Reading an antibody interface one mutation at a time: a designed Fv on a MORN repeat protein

The target is a MORN repeat variant from Dokdonia pacifica, and the sequence shown may be one domain of a longer protein. MORN repeats are short motifs that fold into strand pairs, lined up to form an extended sheet.

Target sequence: MERVNIEKLEGSFLDGGGEKYVYFYNGKPFTGIAVEYYYEVGNLVFGEEEYHNGYQDGWIRYYHRNGQLDTEYKNINNQTVPGTYKEYDENGVLIHGM

The binder is an antibody Fv, a heavy chain variable domain paired with a light chain variable domain. Its residues are numbered sequentially along each chain, not by an antibody numbering scheme.

Starting design: VH: QVQLQESGPGLVAPSQSLSITCTVSGFSLTNSWINWVRQPPGKGLEWLGMIRNVGIIFYNSALKSRLSISKDNSKSQVFLKMNSLHTDDTARYYCARNKIFGMKYWGQGTTVTVSS VL: DIVLTQSPASLSASVGETVTITCRASGNLNDLLAWYQQKQGKSPQLLVYYTNGLADGVPSRFSGSGSGTQYSLKINSLQPDDFGSYYCQHSDSPRTFGGGTKLEIK

Modelled complex:
């Protein structure tokens, strides 16, 4: 699956500026993983968001600075799937889950 | 240490614009969502808008026509502008950082009074 | 847009009592509901996120619960430091605060 720095994506709002939007990459609806990086370390992943045809569809993950999973949840068509939210500490221990 | 501090004009005349700057430290704006919230004297909290790490902006729908949010990542600053001020816009204005589903870090707020 | 209605608007209680504050939404929040505490003259502080996740440093006598359109904040064994105002908030689009609940010492 193609990985693209999220800052290179172009967003289009579906509801007049709400949080429902479609991402484009090179003029096409994005399918792949939008990647966010920590500011001070260009190759250290902060977050990953899965997209299909421009919509969030799949897993959303954020990471601690040591590379351990911080938070994950699943979206379908930009909507959070109940019961998929998990949060972990820097040692990988589950600290919150729905 | 995560810190946010608001800086605003204090007193502004009706029909003018206000501009408030939120200066942050201890984190990068490229990794954060910054919210604007206001509180009129003796009243509750009102969410104004948010700018995401990648520059996508969401506004309170009732205020959208008068609001503008922007940022400068290199200066660690987020900006709120509100046009066409009314006396009802008198409030304490906050910026706040959230990690996804809650605003964990708040500035101290800055009071803006809209009066002749 | 989603409207959040908090009840009660104000509440008097004694130290050591247990209180519950409710937040009713005009539409399904999908558990994306947060609670904030604001003491007189201070900035709001996050207590609970995602319905029942306690923010760092929040005592376990605070608890959140709910689903769909009905959510609650429970405070067991009230301490003097717990008096102040409490706000619920939808933590997704649209981001809306409830009207607040003022908790006063009896």
């Amino acid at each position: 699956m193609e990985r693209v720095n999220i800052e290179k994506l172009e967003g289009s709002f579906l509801d007049g500026g709400g949080e429902k939007y479609v991402y484009f990459y090179n003029g096409k609806p994005f399918t792949g993983i939008a990647v966010e990086y920590y500011y001070e370390v260009g190759n250290l992943v902060f977050g990953e968001e899965e997209y299909h045809n421009g919509y969030q569809d799949g897993w959303i993950r954020y990471y601690h600075r040591n590379g351990q999973l911080d938070t994950e949840y699943k979206n379908i068509n930009n909507q959070t799937v109940p019961g998929t939210y998990k949060e972990y500490d820097e040692n990988g221990v589950l600290i919150h889950g729905m | 240490q995560v810190q946010l501090q608001e800086s605003g004009p204090g007193l502004v005349a009706p029909s003018q614009s206000l501009s408030i700057t939120c200066t942050v430290s201890g984190f990068s704006l490229t990794n954060s969502w910054i919210n604007w919230v206001r509180q009129p004297p003796g009243k509750g909290l009102e969410w104004l808008g948010m700018i995401r790490n990648v520059g996508i902006i969401f506004y309170n729908s009732a205020l959208k026509s008068r609001l503008s949010i922007s940022k400068d990542n290199s200066k660690s600053q987020v900006f709120l502008k509100m046009n066409s001020l009314h006396t009802d816009d008198t409030a304490r204005y906050y910026c706040a950082r959230n990690k996804i589903f809650g605003m964990k870090y708040w500035g101290q707020g800055t009071t803006v009074t809209v009066s002749s | 847009d989603i409207v959040l209605t908090q009840s009660p608007a104000s509440l008097s209680a004694s130290v050591g009592e247990t209180v519950t504050i409710t937040c009713r939404a005009s539409g399904n929040l999908n558990d994306l509901l947060a609670w904030y505490q604001q003491k007189q003259g201070k900035s709001p502080q996050l207590l609970v996120y995602y319905t029942n996740g306690l923010a760092d440093g929040v005592p376990s006598r605070f608890s959140g619960s709910g689903s769909g359109t009905q959510y609650s904040l429970k405070i067991n064994s009230l301490q003097p430091d717990d008096f102040g105002s409490y706000y619920c908030q939808h933590s997704d689009s649209p981001r809306t605060f409830g009207g607040g609940t003022k908790l006063e010492i009896k």

Everything said here about structure and binding is computed from predicted models; nothing has been measured in the laboratory.

Begin with the site as modelled for the starting design. The heavy chain reaches across the strands of the target. In CDR-H2, R52 forms a salt bridge with target E49 and a hydrogen bond with target Y21, N53 hydrogen-bonds to target E36, and I56 and F58 rest against target F13 and nearby tyrosines. In CDR-H3, K99 pairs with target D70 and E87, while F101 lies against target Y73 and Y85. The light chain covers the neighbouring edge: Y49 and Y50 meet target Y85, E87 and H96, and R95 pairs with target E19. Light D92 sits near that same E19, like charge facing like charge. The target surface is therefore rich in both aromatic rings and acidic groups.

Each round below changes the current lead and compares the result with it. Try to answer each question before reading on.

Round 1. The mutation is I to T at position 100 of the heavy chain, in CDR-H3. The isoleucine lies against target Y62. Will the target be bound less tightly after this mutation, according to the prediction?

Result: No, more tightly, by prediction. T100 only grazes target T71 and Y85, so the contacts don't account for the gain. One possible inference is that a smaller, more polar side chain fits this spot more easily. T100 joins the current lead.

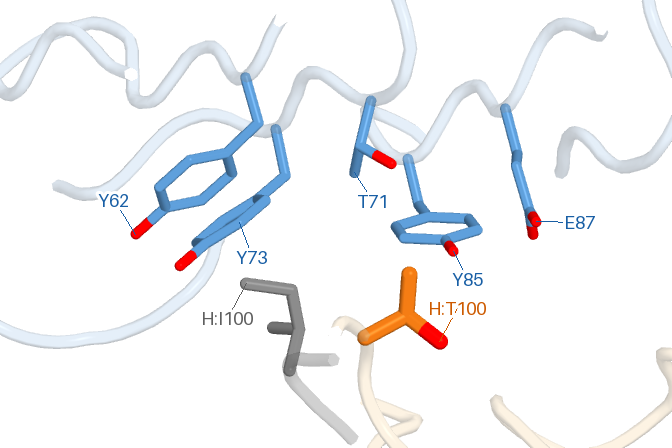
Heavy chain I to T at position 100, old side chain gray and new one orange, with target residues Y62, T71, Y73, Y85 and E87 in blue. Only one of the repeated predictions is pictured each time, with dashes for its possible hydrogen bonds; only those that persist from model to model count as bonds in the text.

Round 2. The mutation is V to E at position 54 of the heavy chain, in CDR-H2. The valine lightly touches target I6, E7 and E36. Answer with up, down or flat: how is this mutation predicted to affect binding?

Result: Flat, by prediction. E54 rests on target I6 and gains a hydrogen bond to target Y23, but it also brings a negative charge close to target E36. The new bond and the repulsion may roughly cancel. V54 stays.

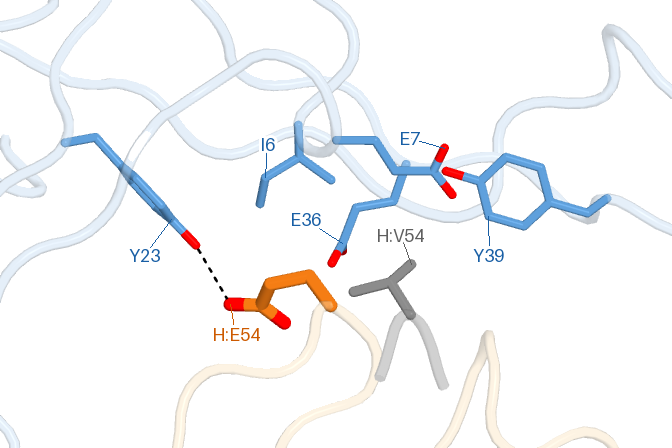
Heavy chain V to E at position 54, with target residues I6, E7, Y23, E36 and Y39.

Round 3. The mutation is Y to T at position 49 of the light chain, a framework residue beside CDR-L2. The tyrosine hydrogen-bonds to target E87 and lies against E87 and H96. Evaluate the effect of this mutation on the predicted affinity of the binder for the target.

Result: Predicted affinity decreases. The model doesn't place T49 with confidence, so no replacement contact can be claimed. Threonine is smaller and has no aromatic ring, which probably leaves it unable to cover the same surface. Y49 stays.

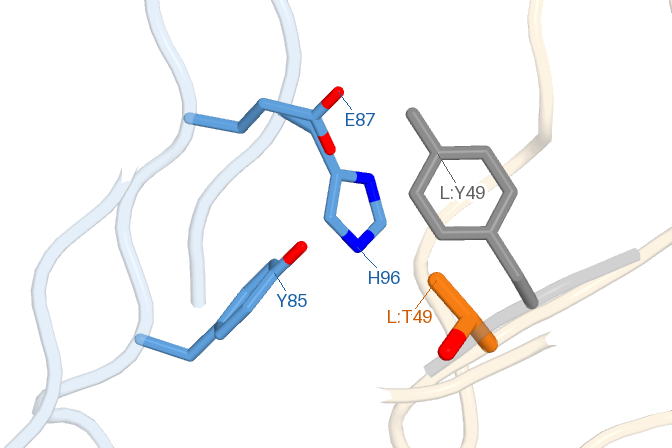
Light chain Y to T at position 49, with target residues Y85, E87 and H96.

Round 4. Two mutations come together: G to R at position 102 of the heavy chain, in CDR-H3, and D to N at position 92 of the light chain, in CDR-L3. G102 has no lasting contact with the target, and D92 just brushes target T80. Is the target predicted to be bound less tightly with this pair?

Result: No, far more tightly, by prediction. R102 forms a salt bridge with target E87 and a hydrogen bond with target Y85, while N92 only skims target E19 and T80. Elsewhere, heavy I56 loses its contact with target Y21, and light N52 its hydrogen bond to H96. A positive charge beside E87 is a plausible source of the gain, though the pair was not tested separately. Both mutations are carried forward.

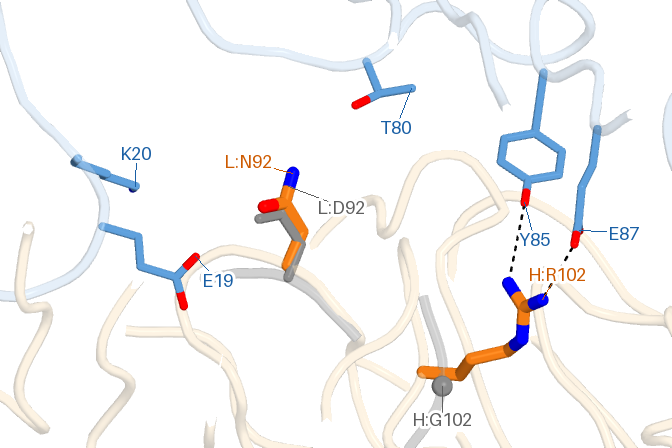
Light chain D to N at position 92 and heavy chain G to R at position 102, with target residues E19, K20, T80, Y85 and E87.

Round 5. The mutation is again Y to T at position 49 of the light chain, now with R102 and N92 present. The tyrosine still hydrogen-bonds to target E87 and lies against H96. Up, down or flat: what does the prediction say about binding?

Result: Down, and by a large margin, by prediction. T49 again has no reliable position in the model. The likely reason is unchanged: threonine offers no ring to rest against H96. Y49 stays.

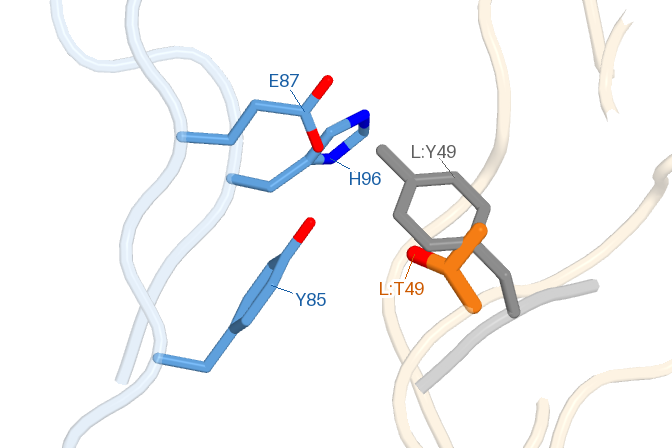
Light chain Y to T at position 49 in the later lead, with target residues Y85, E87 and H96.

Round 6. Two mutations in CDR-H3 of the heavy chain: K to R at position 99 and F to L at position 101. K99 forms a salt bridge with target D70, and F101 lies against target Y73 and Y85. Evaluate their joint effect on the predicted affinity for the target.

Result: Predicted affinity decreases greatly. R99 keeps the salt bridge with D70 and adds hydrogen bonds to target Y38 and to the backbone of Y63, plus contact with F46. L101 keeps Y85 but loses Y73. Since R99 gains contacts, the missing aromatic ring at 101 may be the larger problem, but the pair cannot be separated. K99 and F101 stay.

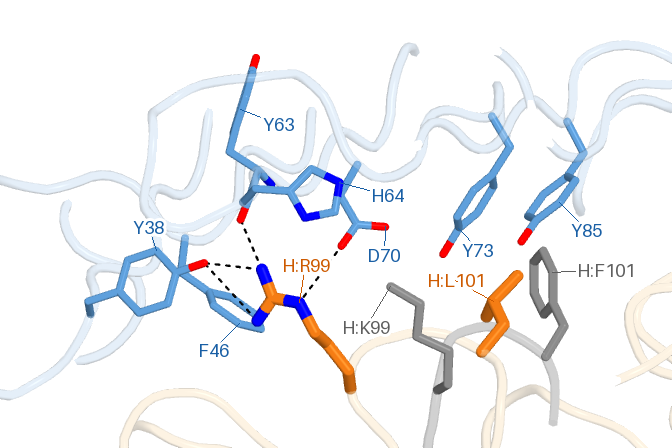
Heavy chain K to R at position 99 and F to L at position 101, with target residues Y38, F46, Y63, H64, D70, Y73 and Y85.

Round 7. The mutations are T to M at position 100 of the heavy chain, in CDR-H3, and G to K at position 53 of the light chain, in CDR-L2. T100 now sits against target T71 and Y73, while G53 lightly touches target H96. Will the target be bound less tightly, according to the prediction?

Result: Yes, far less tightly, by prediction. Neither new side chain is placed with confidence. Both are much bulkier than the residues they replace, so crowding is a reasonable guess, but the model cannot say which one does the harm. T100 and G53 stay.

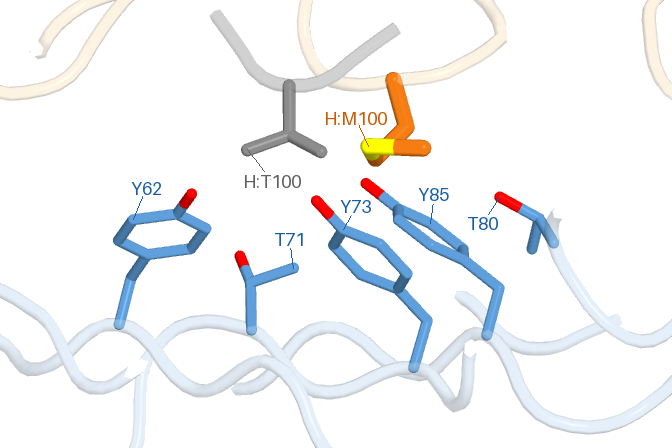
Heavy chain T to M at position 100, with target residues Y62, T71, Y73, T80 and Y85.

Round 8. The mutation is N to T at position 53 of the heavy chain, in CDR-H2. The asparagine hydrogen-bonds to target E36 and rests against it. Up, down or flat: how is binding predicted to change?

Result: Up, by prediction. T53 makes no steady contact of its own, yet heavy N31 takes up a hydrogen bond to the same E36. That handover may keep E36 satisfied, though it doesn't fully explain an improvement. T53 is carried forward.

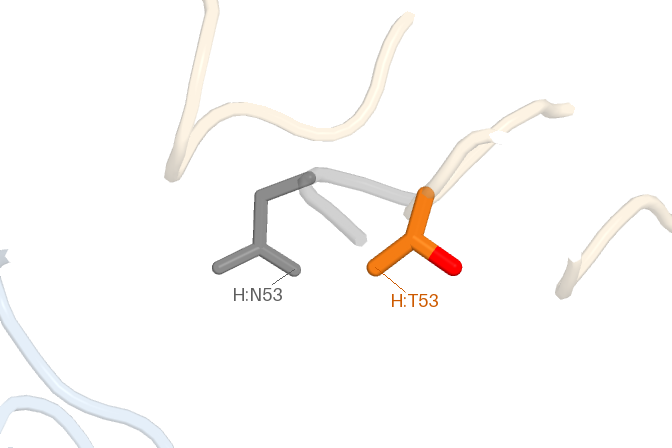
Heavy chain N to T at position 53, with the old binder laid onto the new pose; no target residue is close enough to be drawn.

Round 9. The mutation is Y to N at position 49 of the light chain. The tyrosine lies against target Y85 and H96 and hydrogen-bonds to target E87. Evaluate the effect of this mutation on predicted affinity for the target.

Result: Predicted affinity decreases greatly. N49 has no trustworthy position in the model. Asparagine is polar, as tyrosine's hydroxyl is, so polarity alone seems insufficient here; the ring probably matters too. Y49 stays.

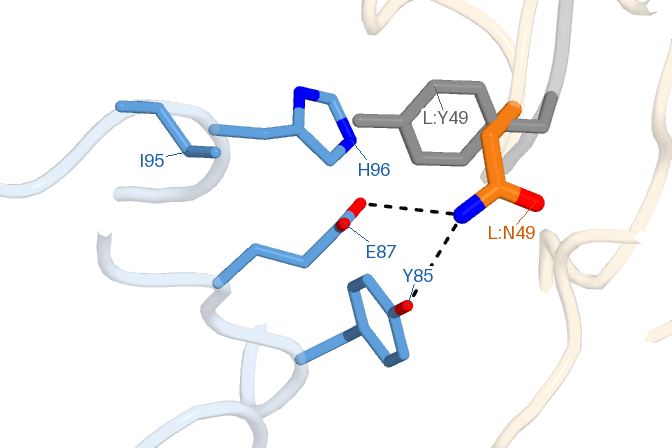
Light chain Y to N at position 49, with target residues Y85, E87, I95 and H96.

Round 10. The mutations are T to L at position 30 of the heavy chain, in CDR-H1, and N to L at position 92 of the light chain, in CDR-L3. T30 rests on target Y39, and N92 skims target E19 and T80. Is the target predicted to be bound less tightly with both in place?

Result: Yes, far less tightly, by prediction. L30 keeps its contact with Y39, and L92 now presses against E19. Heavy N31 loses its hydrogen bond to target E36, and heavy I56 its contact with I6. A greasy side chain against a charged glutamate is a plausible weakness, but the two mutations are still entangled. T30 and N92 stay.

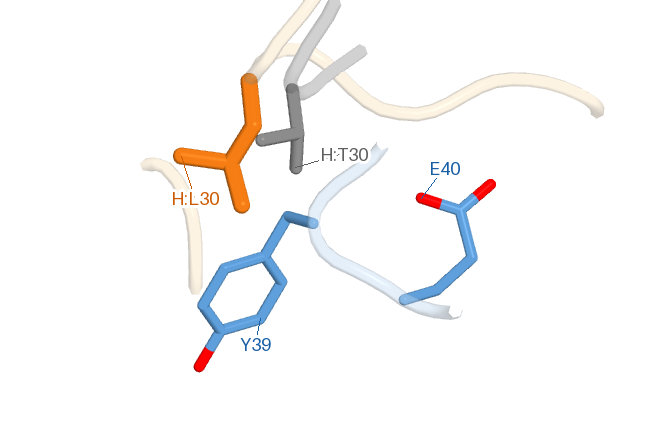
Heavy chain T to L at position 30, with target residues Y39 and E40.

Round 11. The mutations are G to K at position 55 of the heavy chain, in CDR-H2, and S to F at position 93 of the light chain, in CDR-L3. G55 has no steady contact, while S93 touches target E19 and hydrogen-bonds to its backbone. Up, down or flat: what is the predicted effect on binding?

Result: Up, by prediction. K55 rests on target L9 and E10, and its backbone hydrogen-bonds to the backbone of target G11. F93 makes no steady contact, so the S93 bond is lost. Heavy N31 also gains a hydrogen bond to the backbone of target Y39. Lysine's positive charge near E10 may help, but the credit cannot be divided. Both mutations are carried forward.

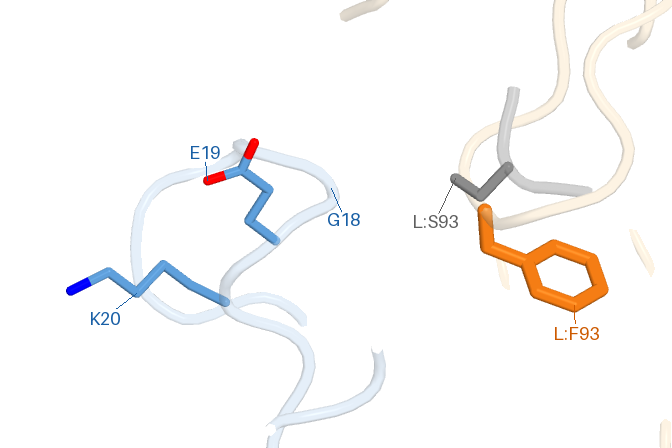
Light chain S to F at position 93, with target residues G18, E19 and K20.

Round 12. The mutations are K to R at position 55 of the heavy chain and D to G at position 31 of the light chain, in CDR-L1. K55 rests on target L9 and E10 and shares a backbone hydrogen bond with G11; D31 grazes target P82 and G83. Evaluate their joint effect on predicted affinity for the target.

Result: No discernible effect on predicted affinity. R55 keeps E10 and the backbone bond to G11 but loses L9, and G31 touches nothing steadily. Arginine preserves the positive charge, which may be why so little changes. K55 and D31 stay.

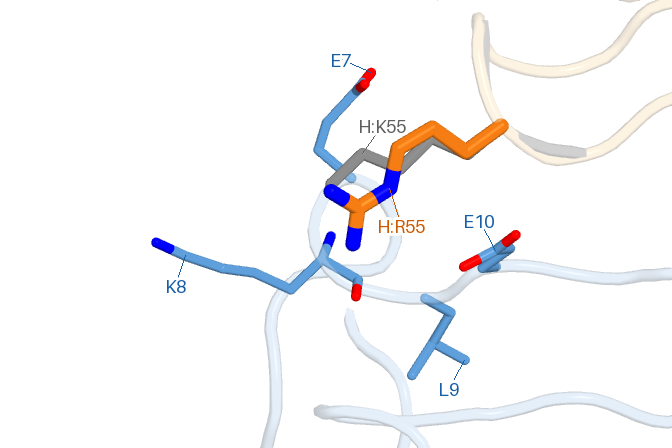
Heavy chain K to R at position 55, with target residues E7, K8, L9 and E10.

Round 13. The mutation is T to L at position 30 of the heavy chain, this time alone. The threonine rests on target Y39. Will the target be bound less tightly, according to the prediction?

Result: No, about equally tightly, by prediction. L30 keeps the contact with Y39, while light P94 loses its contact with target F13. Either side chain seems able to cover the tyrosine. This shifts suspicion for round 10 towards L92, without proving it, because the lead has changed since then. T30 stays.

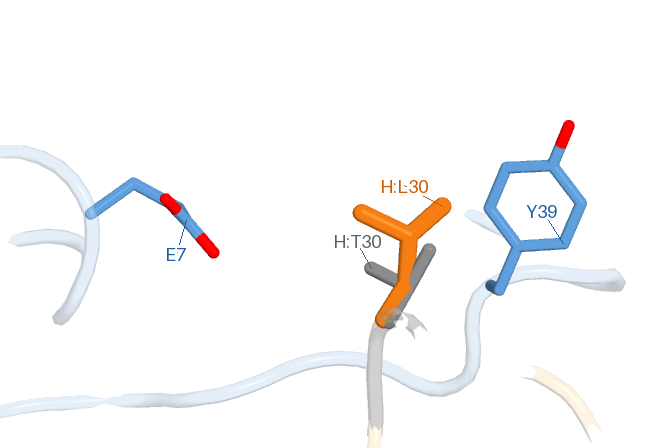
Heavy chain T to L at position 30, tested alone, with target residues E7 and Y39.

Round 14. The mutation is F to E at position 93 of the light chain. The phenylalanine has no steady contact with the target. Up, down or flat: how is binding predicted to respond?

Result: Flat, by prediction. E93 only brushes target F13 and E19. Heavy F58 and light P94 lose contact with F13, and heavy W33 with Y62, while heavy T100 regains T71. With no firm contact at 93 before or after, a small effect is unsurprising. F93 stays.

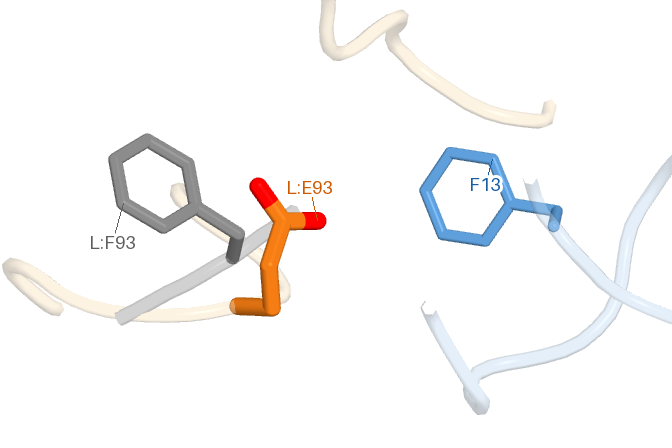
Light chain F to E at position 93, with target residue F13.

Round 15. The mutation is N to Y at position 52 of the light chain, in CDR-L2. The asparagine lightly touches target H96. Evaluate the effect of this mutation on predicted affinity for the target.

Result: No discernible effect on predicted affinity. Y52 lies more fully against H96, but heavy W33 loses its contact with target Y62. The gain and the loss may offset each other. N52 stays.

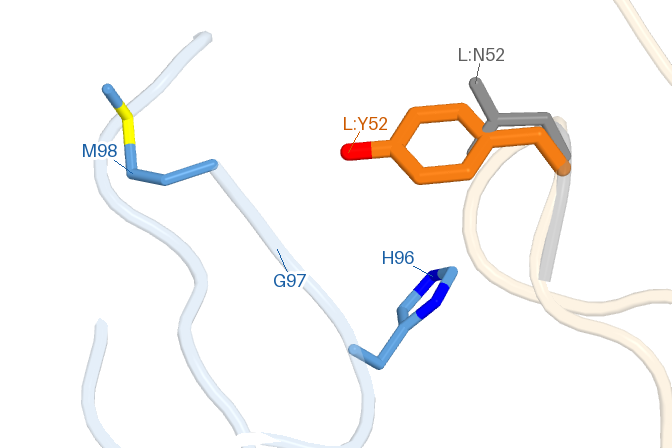
Light chain N to Y at position 52, with target residues H96, G97 and M98.

Round 16. The mutations are R to Y at position 52 of the heavy chain, in CDR-H2, and N to H at position 52 of the light chain. Heavy R52 rests on target I6 and forms salt bridges with target E36 and E49; light N52 grazes H96. Is the target predicted to be bound less tightly with this pair?

Result: Yes, far less tightly, by prediction. Heavy Y52 still touches I6 and hydrogen-bonds to E36, but both salt bridges are gone. Light H52 moves onto target M98. Losing a positive charge between two glutamates is the likeliest cause, though the pair was tested only together. Both original residues stay.

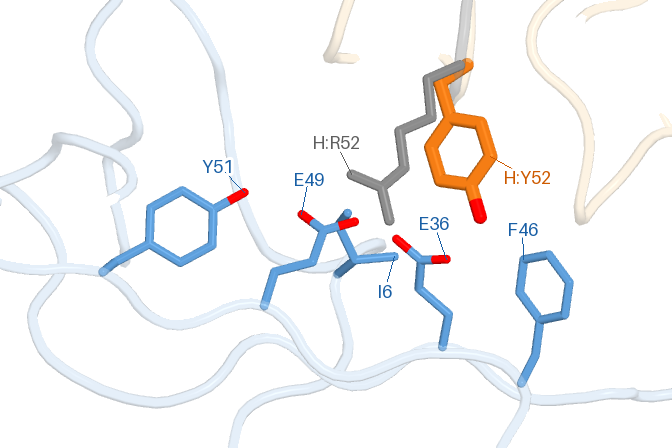
Heavy chain R to Y at position 52, with target residues I6, E36, F46, E49 and Y51.

Round 17. The mutation is W to G at position 33 of the heavy chain, in CDR-H1. The tryptophan lies against target Y62. Up, down or flat: what is the predicted effect on binding?

Result: Down, by prediction. G33 makes no steady contact. Heavy N31 also loses its hydrogen bonds to target E36 and to the backbone of Y39, although heavy T53 gains one to E36. Glycine has no side chain to cover Y62, which probably accounts for part of the loss. W33 stays.

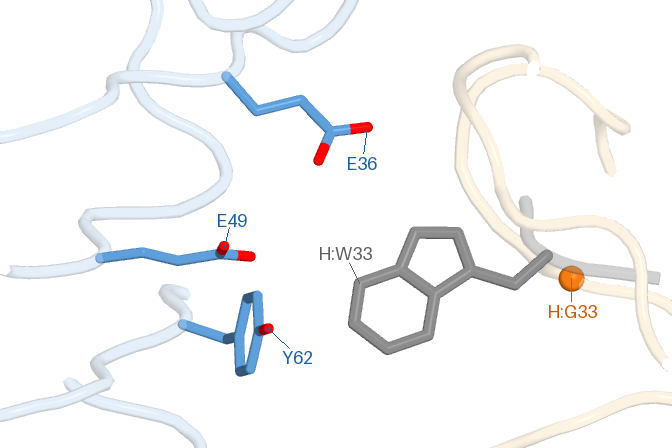
Heavy chain W to G at position 33, with target residues E36, E49 and Y62.

Round 18. The mutations are K to F at position 55 and I to H at position 56, both in CDR-H2 of the heavy chain. K55 rests on target L9 and E10, with its backbone bonded to G11; I56 sits among target I6, L9, Y21 and Y23. Evaluate their joint effect on predicted affinity for the target.

Result: Predicted affinity decreases. F55 keeps E10 and the backbone bond but loses L9. H56 hydrogen-bonds to Y23 and rests on it, giving up I6, L9 and Y21. Replacing a greasy side chain with a more polar one in this largely nonpolar pocket may be costly, but the two effects are not separated. K55 and I56 stay.

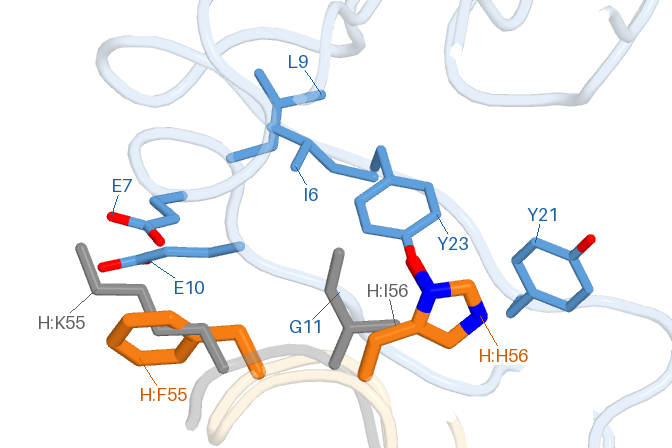
Heavy chain I to H at position 56 and K to F at position 55, with target residues I6, E7, L9, E10, G11, Y21 and Y23.

The best design overall is therefore the lead set in round 11. It carries T53, K55, T100 and R102 in the heavy chain and N92 and F93 in the light chain, and it is predicted to bind far better than the start.

Final design: VH: QVQLQESGPGLVAPSQSLSITCTVSGFSLTNSWINWVRQPPGKGLEWLGMIRTVKIIFYNSALKSRLSISKDNSKSQVFLKMNSLHTDDTARYYCARNKTFRMKYWGQGTTVTVSS VL: DIVLTQSPASLSASVGETVTITCRASGNLNDLLAWYQQKQGKSPQLLVYYTNGLADGVPSRFSGSGSGTQYSLKINSLQPDDFGSYYCQHSNFPRTFGGGTKLEIK

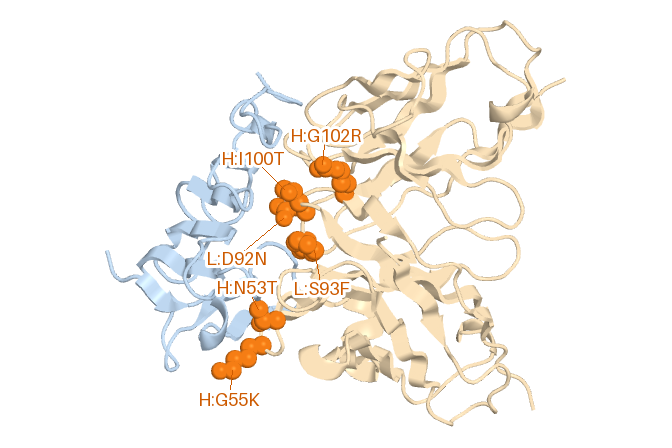
The whole final complex, target pale blue and binder pale orange, with the side chains that differ from the start as orange spheres.

What does this target want from a binder? The predictions favor positive charge opposite its acidic residues. Heavy R52 faces target E36 and E49, K99 faces D70, and R102 faces E87. Keep arginine at 52, where tyrosine came with a large predicted loss, and at 102, where it arrived with a large predicted gain; both results come from paired mutations. At heavy 55, lysine and arginine look interchangeable, and phenylalanine is doubtful.

The predictions also favor aromatic rings at a few fixed places. Light Y49 is the clearest case: threonine and asparagine, each tested alone, were both predicted to weaken binding. Heavy W33 should keep its bulk over target Y62. Heavy F101, against Y73 and Y85, is best left aromatic, and heavy I56 best left greasy, with less certainty because each was changed alongside a neighbour.

Small residues suit heavy 53 and 100, where threonine was predicted to improve on asparagine and isoleucine. Avoid methionine at heavy 100, lysine at light 53 and leucine at light 92, remembering that none of these was tested alone. Heavy 30, heavy 54, light 52 and light 93 appear more forgiving, since single changes there left predicted binding about level.

Finally, a new contact is not automatically a gain. Several mutations added contacts without improving the prediction, so ask what each one costs elsewhere in the interface.